Nanobody variants against endoribonuclease YoeB

Target, endoribonuclease YoeB from the Terrabacteria group: MRSDTVTIKNSAKVDLRKIKQSNLKKQFEEVIQALKEAPYMPTQFFEKLRPAHEGRYSRRLSRQHRVVYKVNEENKVVEIYSGWTHYE

Starting nanobody (VHH): QVQLVESGGGLVQPGGSLRLSCAASGRGFDKYSMNWVRQPPGKGLEWVSGITAKSGIVVYADSVEGRFTIIRDNDKKMVYLQMTSLKTEDTAVYYCAKDKDDEYLELSSLTSEGQGTQVTVSS

Backbone model:
Amino acid sequence: MRSDTVTIKNSAKVDLRKIKQSNLKKQFEEVIQALKEAPYMPTQFFEKLRPAHEGRYSRRLSRQHRVVYKVNEENKVVEIYSGWTHYE
Amino acid sequence: QVQLVESGGGLVQPGGSLRLSCAASGRGFDKYSMNWVRQPPGKGLEWVSGITAKSGIVVYADSVEGRFTIIRDNDKKMVYLQMTSLKTEDTAVYYCAKDKDDEYLELSSLTSEGQGTQVTVSS
């Protein structure tokens, strides 16, 4: 049973406040649960971002916003690099 | 009202490890984001790490990322800071502090309520 630790980069922690002040708090909670349990599950518009060798992934909060992250498999840690990335 | 008591500090050599503990009493511990902050000698408070209440998201200051681990146990009302690869610049009094909200960490609103625990990293 997978249960990864979810971290957010210090430079991106302001995104937590943006999410709290938005209508996306529930969607964010669902994304976090997915990251803990199955960080590669093809839900929430899961995408591996280019360039592929950088190992970045995204899941959508909304049509316009996404969570960008990496997975450290050795330590079972999901690292969020942005939680409020405008997607276009 | 939640009261916080820190422990586990001590004298350690560079490269060593320590585990700090923060014991909470009172109601509502599980509704607060919890943080570690530190005060190096002659300096102001510096935020070290935090963990949100509901989502359990952790965040670290750049200077400690990869070396420190914050852990939360709501059943025991405890927060821990596992420190490894300690450096002389980690010398400080360490405090745990609550945030008024369960889903974000706000440096400007952090206040220390305990006496803190001294960590001294010296060869």

Nothing was measured in a laboratory: the structures were predicted, and each effect was judged from the computed interface.

1. The first trial applied V59T+D101S+Y104V (numbered sequentially along the chain) to the starting design, the first incumbent. Binder V59 had rested against target I8, N10 and K13, Y104 had lain on target L16 and K20, and D101 had grazed that same lysine. Had these replacements been adopted, predicted binding would have fallen far below the incumbent's, so they were dropped. The variant could not be placed reliably on the target. Lost nonpolar contact at positions 59 and 104 was a possible cause, but the three effects could not be separated.

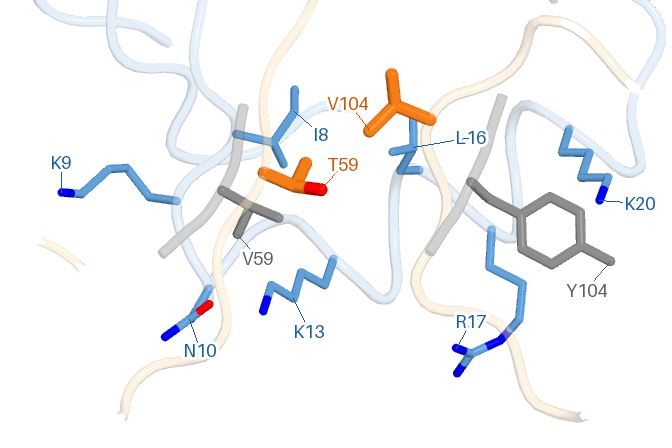
Binder Y104V and V59T, with old side chains in gray, new ones in orange, and target residues including I8, N10, K13, L16 and K20 in blue. Dashes in these pictures mark polar contacts in a single prediction; the text counts only contacts that most of the models share.

2. In G56L+D101E+E103V, the old residues had touched little: G56 brushed target V6, D101 brushed target K20, and E103 had no steady partner. Next to the incumbent, the variant was predicted to bind far worse and was set aside. No dependable complex emerged. Glycine allows tight turns and close approaches that leucine does not, which may have mattered, though the contacts gave no explanation.

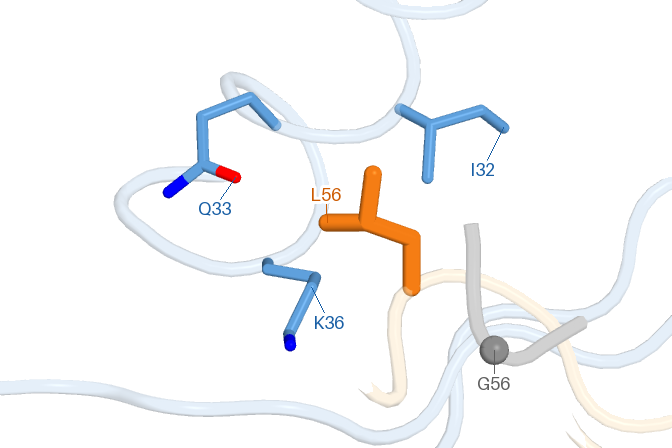
Binder G56L with target I32, Q33 and K36.

3. V58T changed a residue whose backbone was hydrogen-bonded to the backbones of target V6 and I8, with its side chain against target T7. The variant was predicted to associate more readily than the incumbent and took its place. T58 kept the backbone pairing and added hydrogen bonds to target T7 and the backbone of target V6. Threonine has nearly the shape of valine, so it probably supplied polar contacts without disturbing the fit along the target strand.

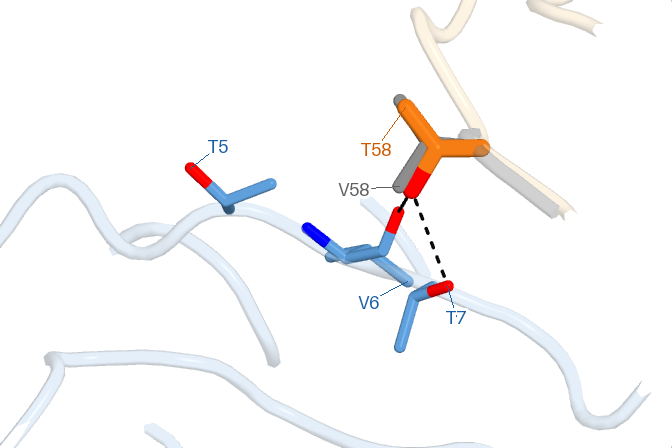
Binder V58T beside target T5, V6 and T7.

4. I57F+E106Y replaced an isoleucine nestled among target I8, F28 and I32, and a glutamate that formed a salt bridge with target R17. If both went in, the incumbent was expected to remain by far the better binder, so neither was kept. The prediction settled on no clear arrangement. The phenyl ring may have crowded the hydrophobic patch, the lost charge pair may have mattered, or both.

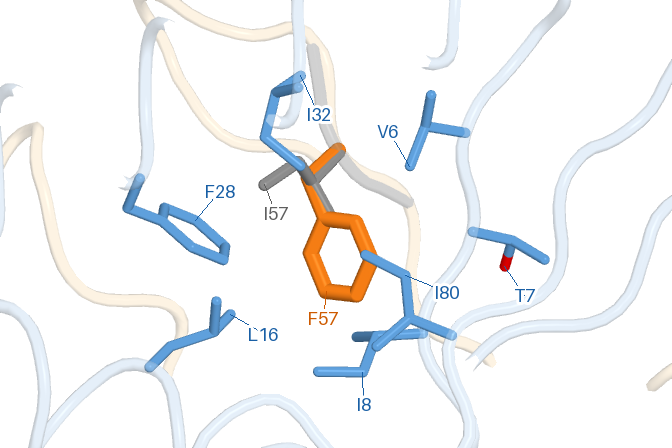
Binder I57F laid onto the earlier design's pose, among target residues including I8, L16, F28 and I32.

5. Before S55G+E103N+Y104F, binder S55 had made a backbone hydrogen bond to target K36, E103 had just reached target K25, and Y104 had lain against target L16, K20 and F28. Beside the incumbent, the variant was computed to bind far worse and was discarded. Its position on the target was uncertain. A glycine next to binder G56 might have loosened that loop, although no replacement was isolated here.

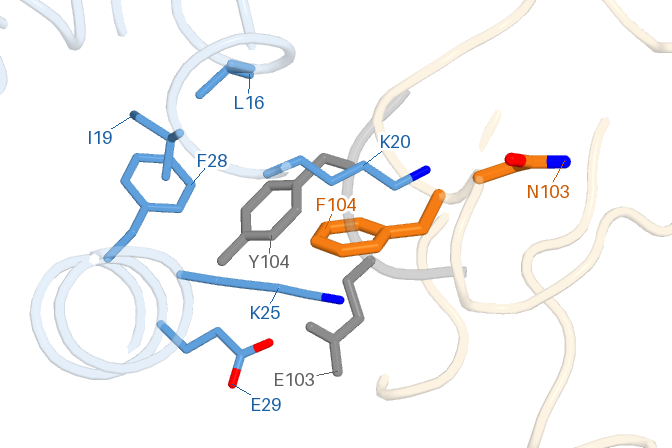
Binder Y104F and E103N near target L16, K20, K25 and F28.

6. K54R+D101N altered two salt bridges: binder K54 had paired with and leaned on target E29, and binder D101 had paired with target K20. The variant was predicted to associate far less readily than the incumbent, which stayed. R54 kept its bridge but lost the close packing, N101 merely rested on target K20, and binder E65 gained packing against target K9. Either the lost charge pair or the altered fit at position 54 could have been responsible.

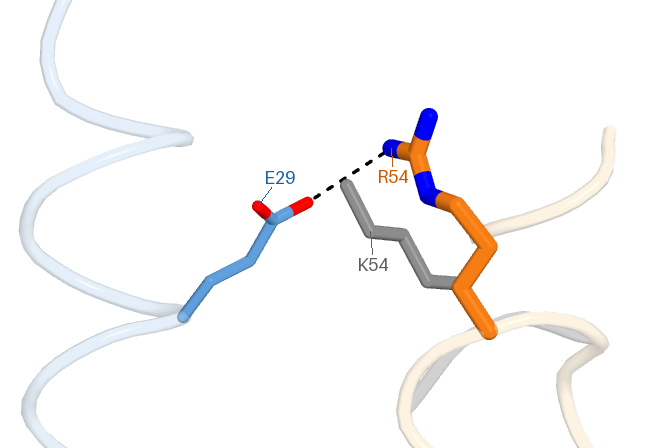
Binder K54R with target E29.

7. I57T changed only the isoleucine that sat against target I8, F28 and I32. Had it gone ahead, modelled binding would have been far weaker than the incumbent's, so isoleucine stayed. No reliable contacts could be read. Threonine is smaller and carries a hydroxyl, so it probably underfilled the patch and put a polar group among hydrophobic side chains.

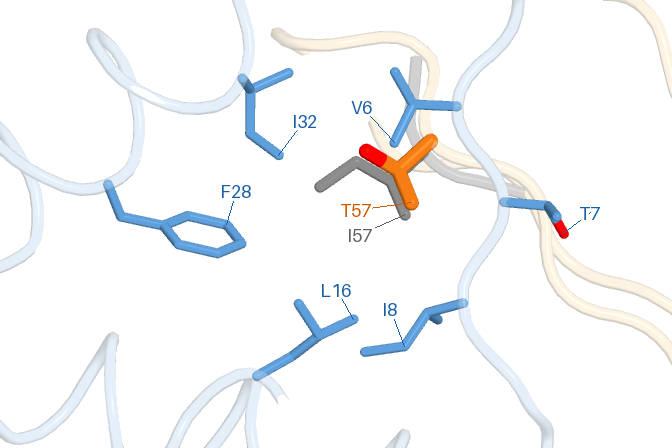
Binder I57T superimposed on the earlier design's pose, near target I8, F28 and I32.

8. D101G+Y104P+L105G rewrote part of the third binding loop. D101 had formed the salt bridge with target K20, Y104 had covered target L16, K20 and F28, and L105 had skimmed target L16. Next to the incumbent, the variant was predicted to bind about equally well and was not carried forward. G101 had no steady contact, P104 lay against target K13 and L16, and G105 made a backbone hydrogen bond to target K13. The new contacts apparently offset the losses, suggesting that this loop had more than one workable arrangement.

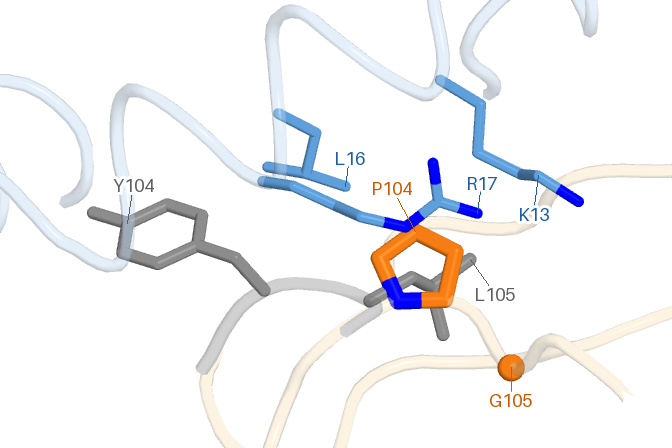
Binder Y104P and L105G with target K13, L16 and R17, the old binder laid onto the new pose.

9. D101Y+E106M exchanged two acidic residues, salt-bridged to target K20 and R17 respectively, for uncharged ones. The variant was expected to associate far less readily than the incumbent and was dropped. It found no well-defined place on the target. Removing two negative charges opposite a basic helix was a plausible cause, as was the bulk of tyrosine. Trial 8 had shown that the bridge from position 101 was not always needed.

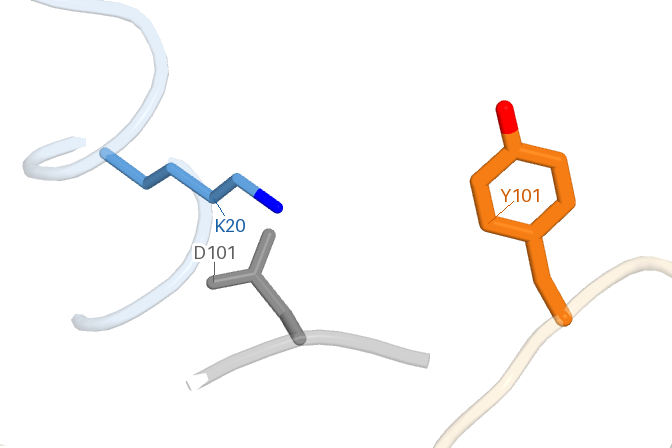
Binder D101Y laid onto the earlier design's pose, with target K20.

10. I57S returned to the residue facing target I8, F28 and I32. If serine were adopted, the incumbent would be much the better binder by prediction, so it was retained. The complex could not be modelled with confidence. Together with I57T, this suggested that a small polar side chain could not stand in for isoleucine on this nonpolar surface.

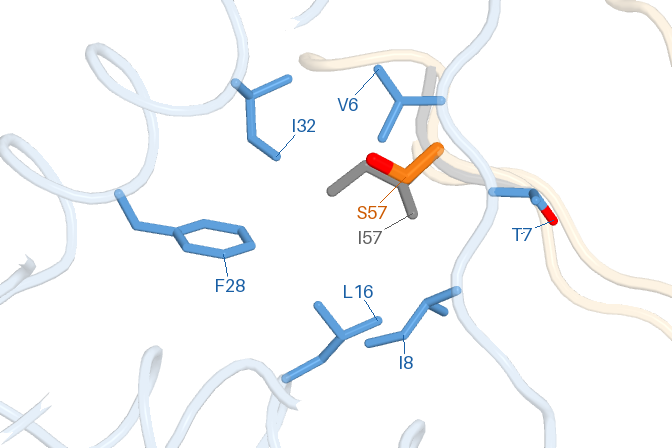
Binder I57S overlaid on the earlier design's pose, near target I8, F28 and I32.

11. I57L+V59A+E103D involved I57, against target I8, F28 and I32; V59, against target I8, N10 and K13; and E103, at the edge of target K25. Compared with the incumbent, the variant was predicted to bind worse and was not kept. L57 reached target V6, T7, I8, L16 and F28, while binder S55 took up contact with target I32. A59 only grazed target T7 and I8, and D103 came near the like charge of target E29. Reduced packing at 59, repulsion at 103 and the changed shape at 57 could each have contributed.

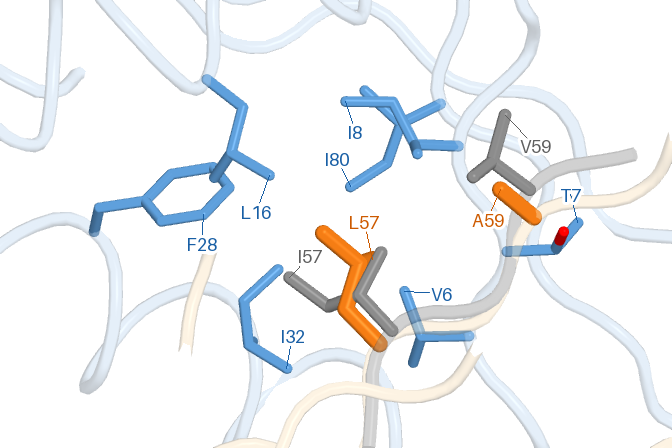
Binder I57L and V59A among target residues including V6, T7, I8, L16 and F28.

12. L105F+L107F enlarged two leucines that had lightly touched target L16 and K13, respectively. The variant was modelled as associating about as readily as the incumbent, which remained. F105 settled against target L16, and F107 had no lasting contact. Both positions seemed peripheral enough to accept a ring without gaining much from it.

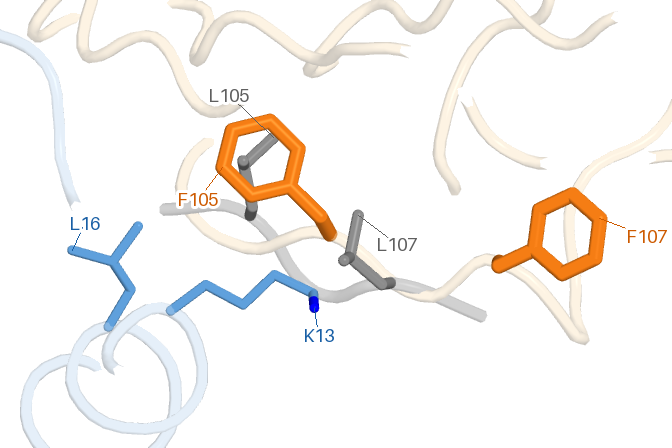
Binder L105F and L107F with target K13 and L16.

13. S55W+Y104F changed the serine whose backbone bonded to target K36 and the tyrosine lying on target L16, K20 and F28. With these replacements in place, the incumbent was predicted to be outperformed, and both were carried forward alongside T58. W55 kept the backbone bond and added packing against target F28, while F104 touched only target L16. Extra hydrophobic contact at position 55 was a likely reason, though this trial alone could not divide the credit.

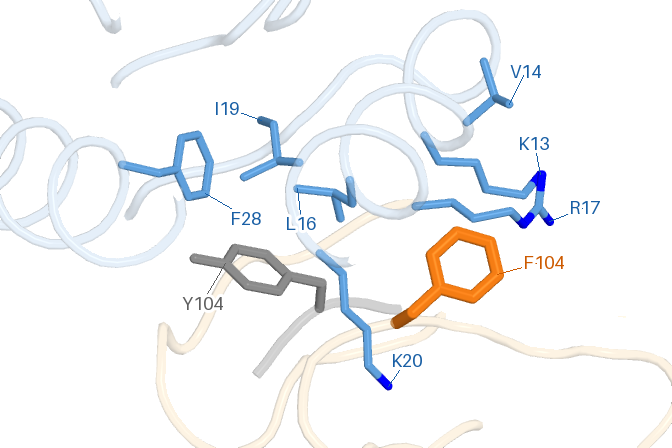
Binder Y104F with target residues including L16, R17, K20 and F28.

14. F104Y restored the hydroxyl to a ring that had rested on target L16. Next to the incumbent, the variant was computed to bind about equally well, so F104 stayed. Y104 only brushed target R17, while binder I57 gained contact with target L16 and binder E103 with target K20. Since either ring served, the gain in trial 13 most likely came from S55W.

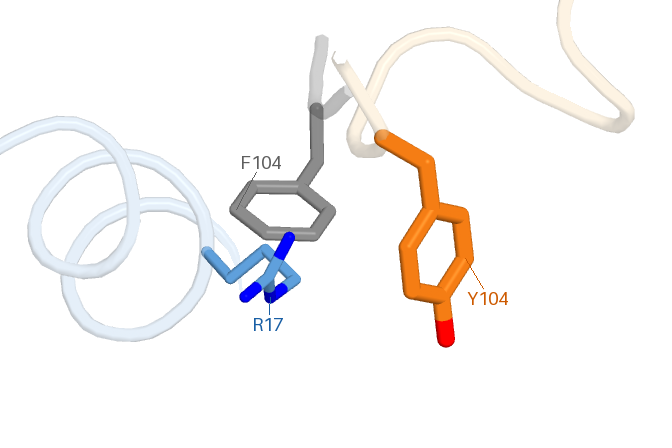
Binder F104Y with target R17, the old binder laid onto the new pose.

15. Before W55Y+T58P, W55 had leaned on target F28 and bonded through its backbone to target K36. T58 had paired with the backbones of target V6 and I8, with further hydrogen bonds to target V6 and T7. The variant was predicted to associate far less readily than the incumbent and was discarded. No trustworthy binding mode appeared. Proline lacks the amide hydrogen used in strand pairing, making it the likelier cause, although W55Y was not tested alone.

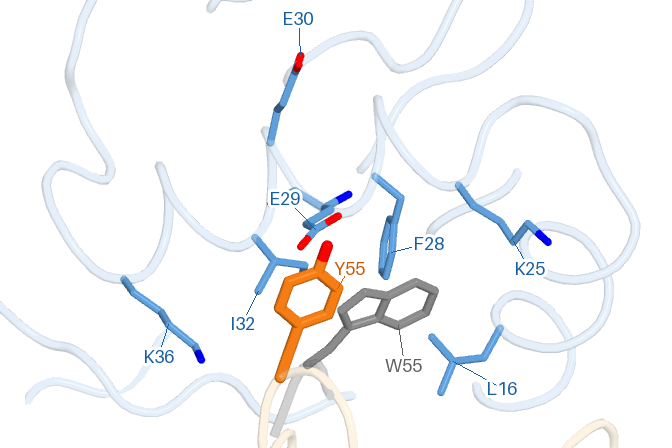
Binder W55Y laid onto the earlier design's pose, near target F28, E29, I32 and K36.

16. In T52R+G56S+D101G, T52 and G56 had made glancing contact with target L16 and V6, respectively, and D101 had paired with target K20. Had the set gone ahead, expected binding would have been far weaker than the incumbent's, so it was dropped. The variant's placement was unresolved. Because D101G had been tolerated in trial 8, albeit with different neighbours, suspicion fell more on the bulky arginine or the loss of glycine at 56.

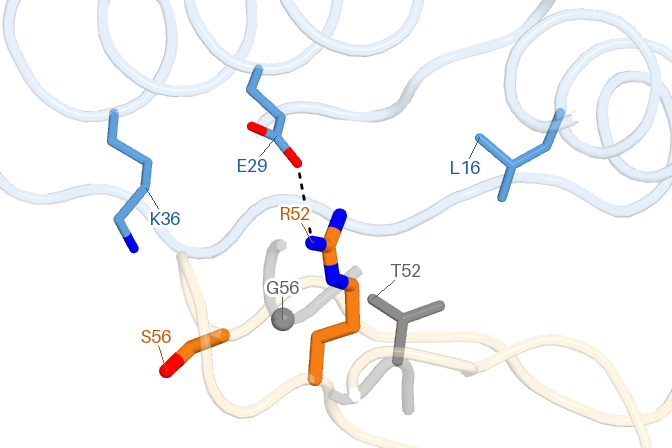
Binder G56S and T52R with target L16, E29 and K36.

17. W55L+T58L+F104Y replaced the tryptophan contacting target F28 and K36, the threonine hydrogen-bonded along target V6 to I8, and the phenylalanine on target L16. Against the incumbent, the variant was predicted to bind better and succeeded it. L55 fitted against target F28, E29 and I32, L58 lay across target T5 and T7, and the backbone bonds to target K36, V6 and I8 persisted. Binder Y104 rested on target R17, K54 gained packing on target E29, and L105 added a backbone bond to target K13. Broader nonpolar contact probably outweighed the lost threonine bonds, but the shares of the two leucines were unknown.

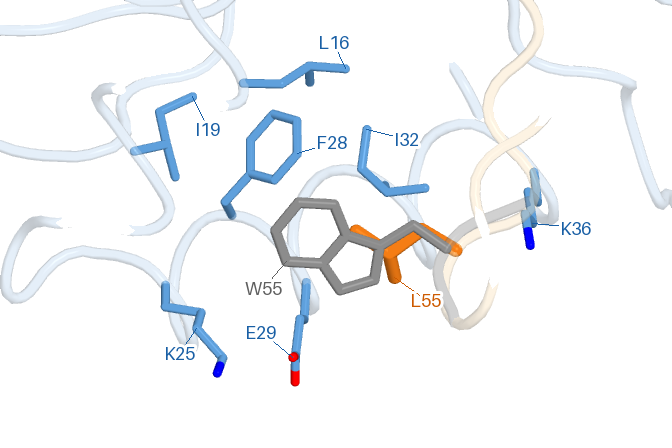
Binder W55L with target residues including F28, E29, I32 and K36.

18. I57V removed one carbon from a side chain touching target T7, I8, F28 and I32. The variant was predicted to associate less readily than the incumbent and was not kept. V57 still met target I8 and I32 but no longer T7 or F28, and the bond from binder L105 to target K13 disappeared. Valine was evidently hydrophobic enough to hold the site, yet probably too short to fill it.

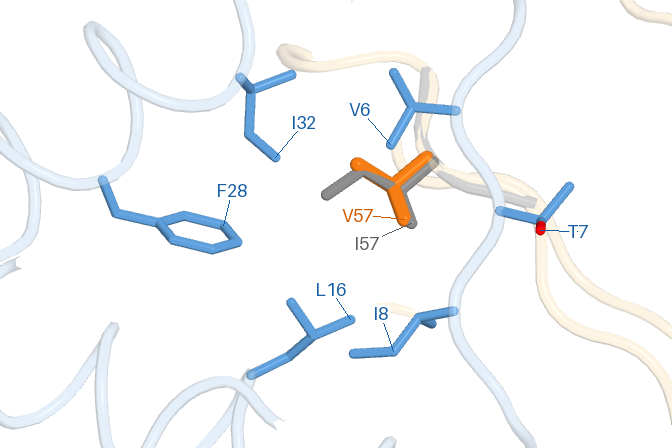
Binder I57V near target T7, I8, F28 and I32.

19. L58W put an indole in place of the leucine that lay over target T5 and T7 and paired with the backbones of target V6 and I8. If it were adopted, the incumbent was predicted to be by far the better binder, so leucine stayed. W58 kept the same contacts. Elsewhere, binder Y104 moved from target R17 to L16, K20 and K25, and binder L105 lost its bond to target K13. The larger ring may have shifted the nanobody, but the local contacts did not explain so large a drop.

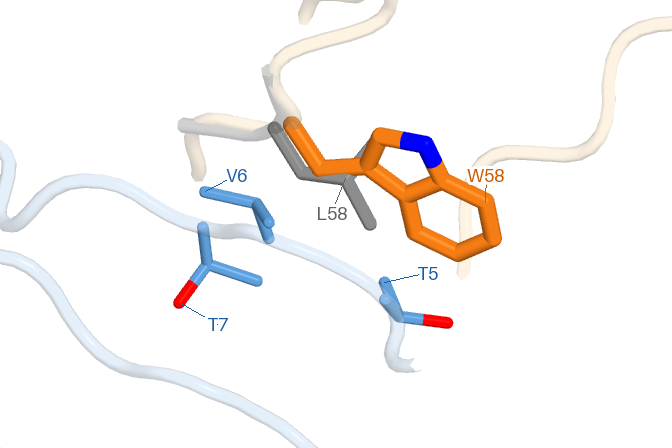
Binder L58W beside target T5, V6 and T7.

The best design overall came from trial 17. It differed from the start by S55L+V58L, had a confidently modelled interface, and was predicted to bind far better than the starting nanobody.

Final sequence: QVQLVESGGGLVQPGGSLRLSCAASGRGFDKYSMNWVRQPPGKGLEWVSGITAKLGILVYADSVEGRFTIIRDNDKKMVYLQMTSLKTEDTAVYYCAKDKDDEYLELSSLTSEGQGTQVTVSS

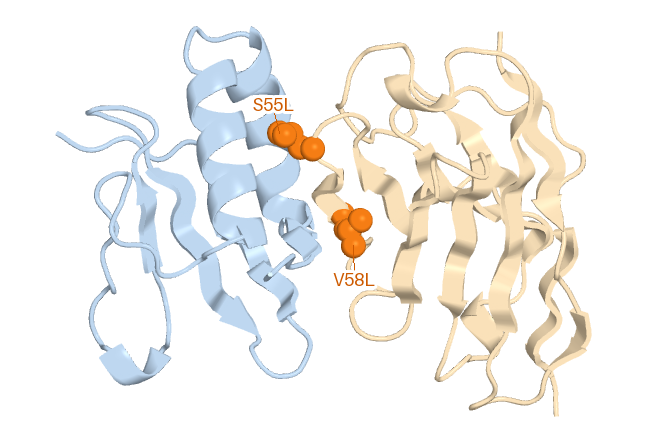
The whole final complex, with the target in pale blue, the binder in pale orange, and side chains that differ from the start as orange spheres.

The predictions favored a binder whose residues 54 to 59 paired with the target strand at V6 to I8 and covered the neighbouring hydrophobic patch. Position 57 did best with isoleucine against target I8, F28 and I32. Position 55 suited a hydrophobic side chain reaching target F28, leucine in the best design. Position 58 called for intact backbone pairing and a moderate side chain, threonine or leucine. The best design also kept V59 against target I8, N10 and K13, and salt bridges from binder K54 and E65 to target E29 and K9. The third loop was more permissive, accepting tyrosine or phenylalanine at 104.

The predictions disfavored shorter or polar residues at binder position 57 and tryptophan at 58. On the weaker evidence of combined replacements, they also argued against phenylalanine at 57, proline at 58, a smaller or polar residue at 59, and replacing binder G56 or E106.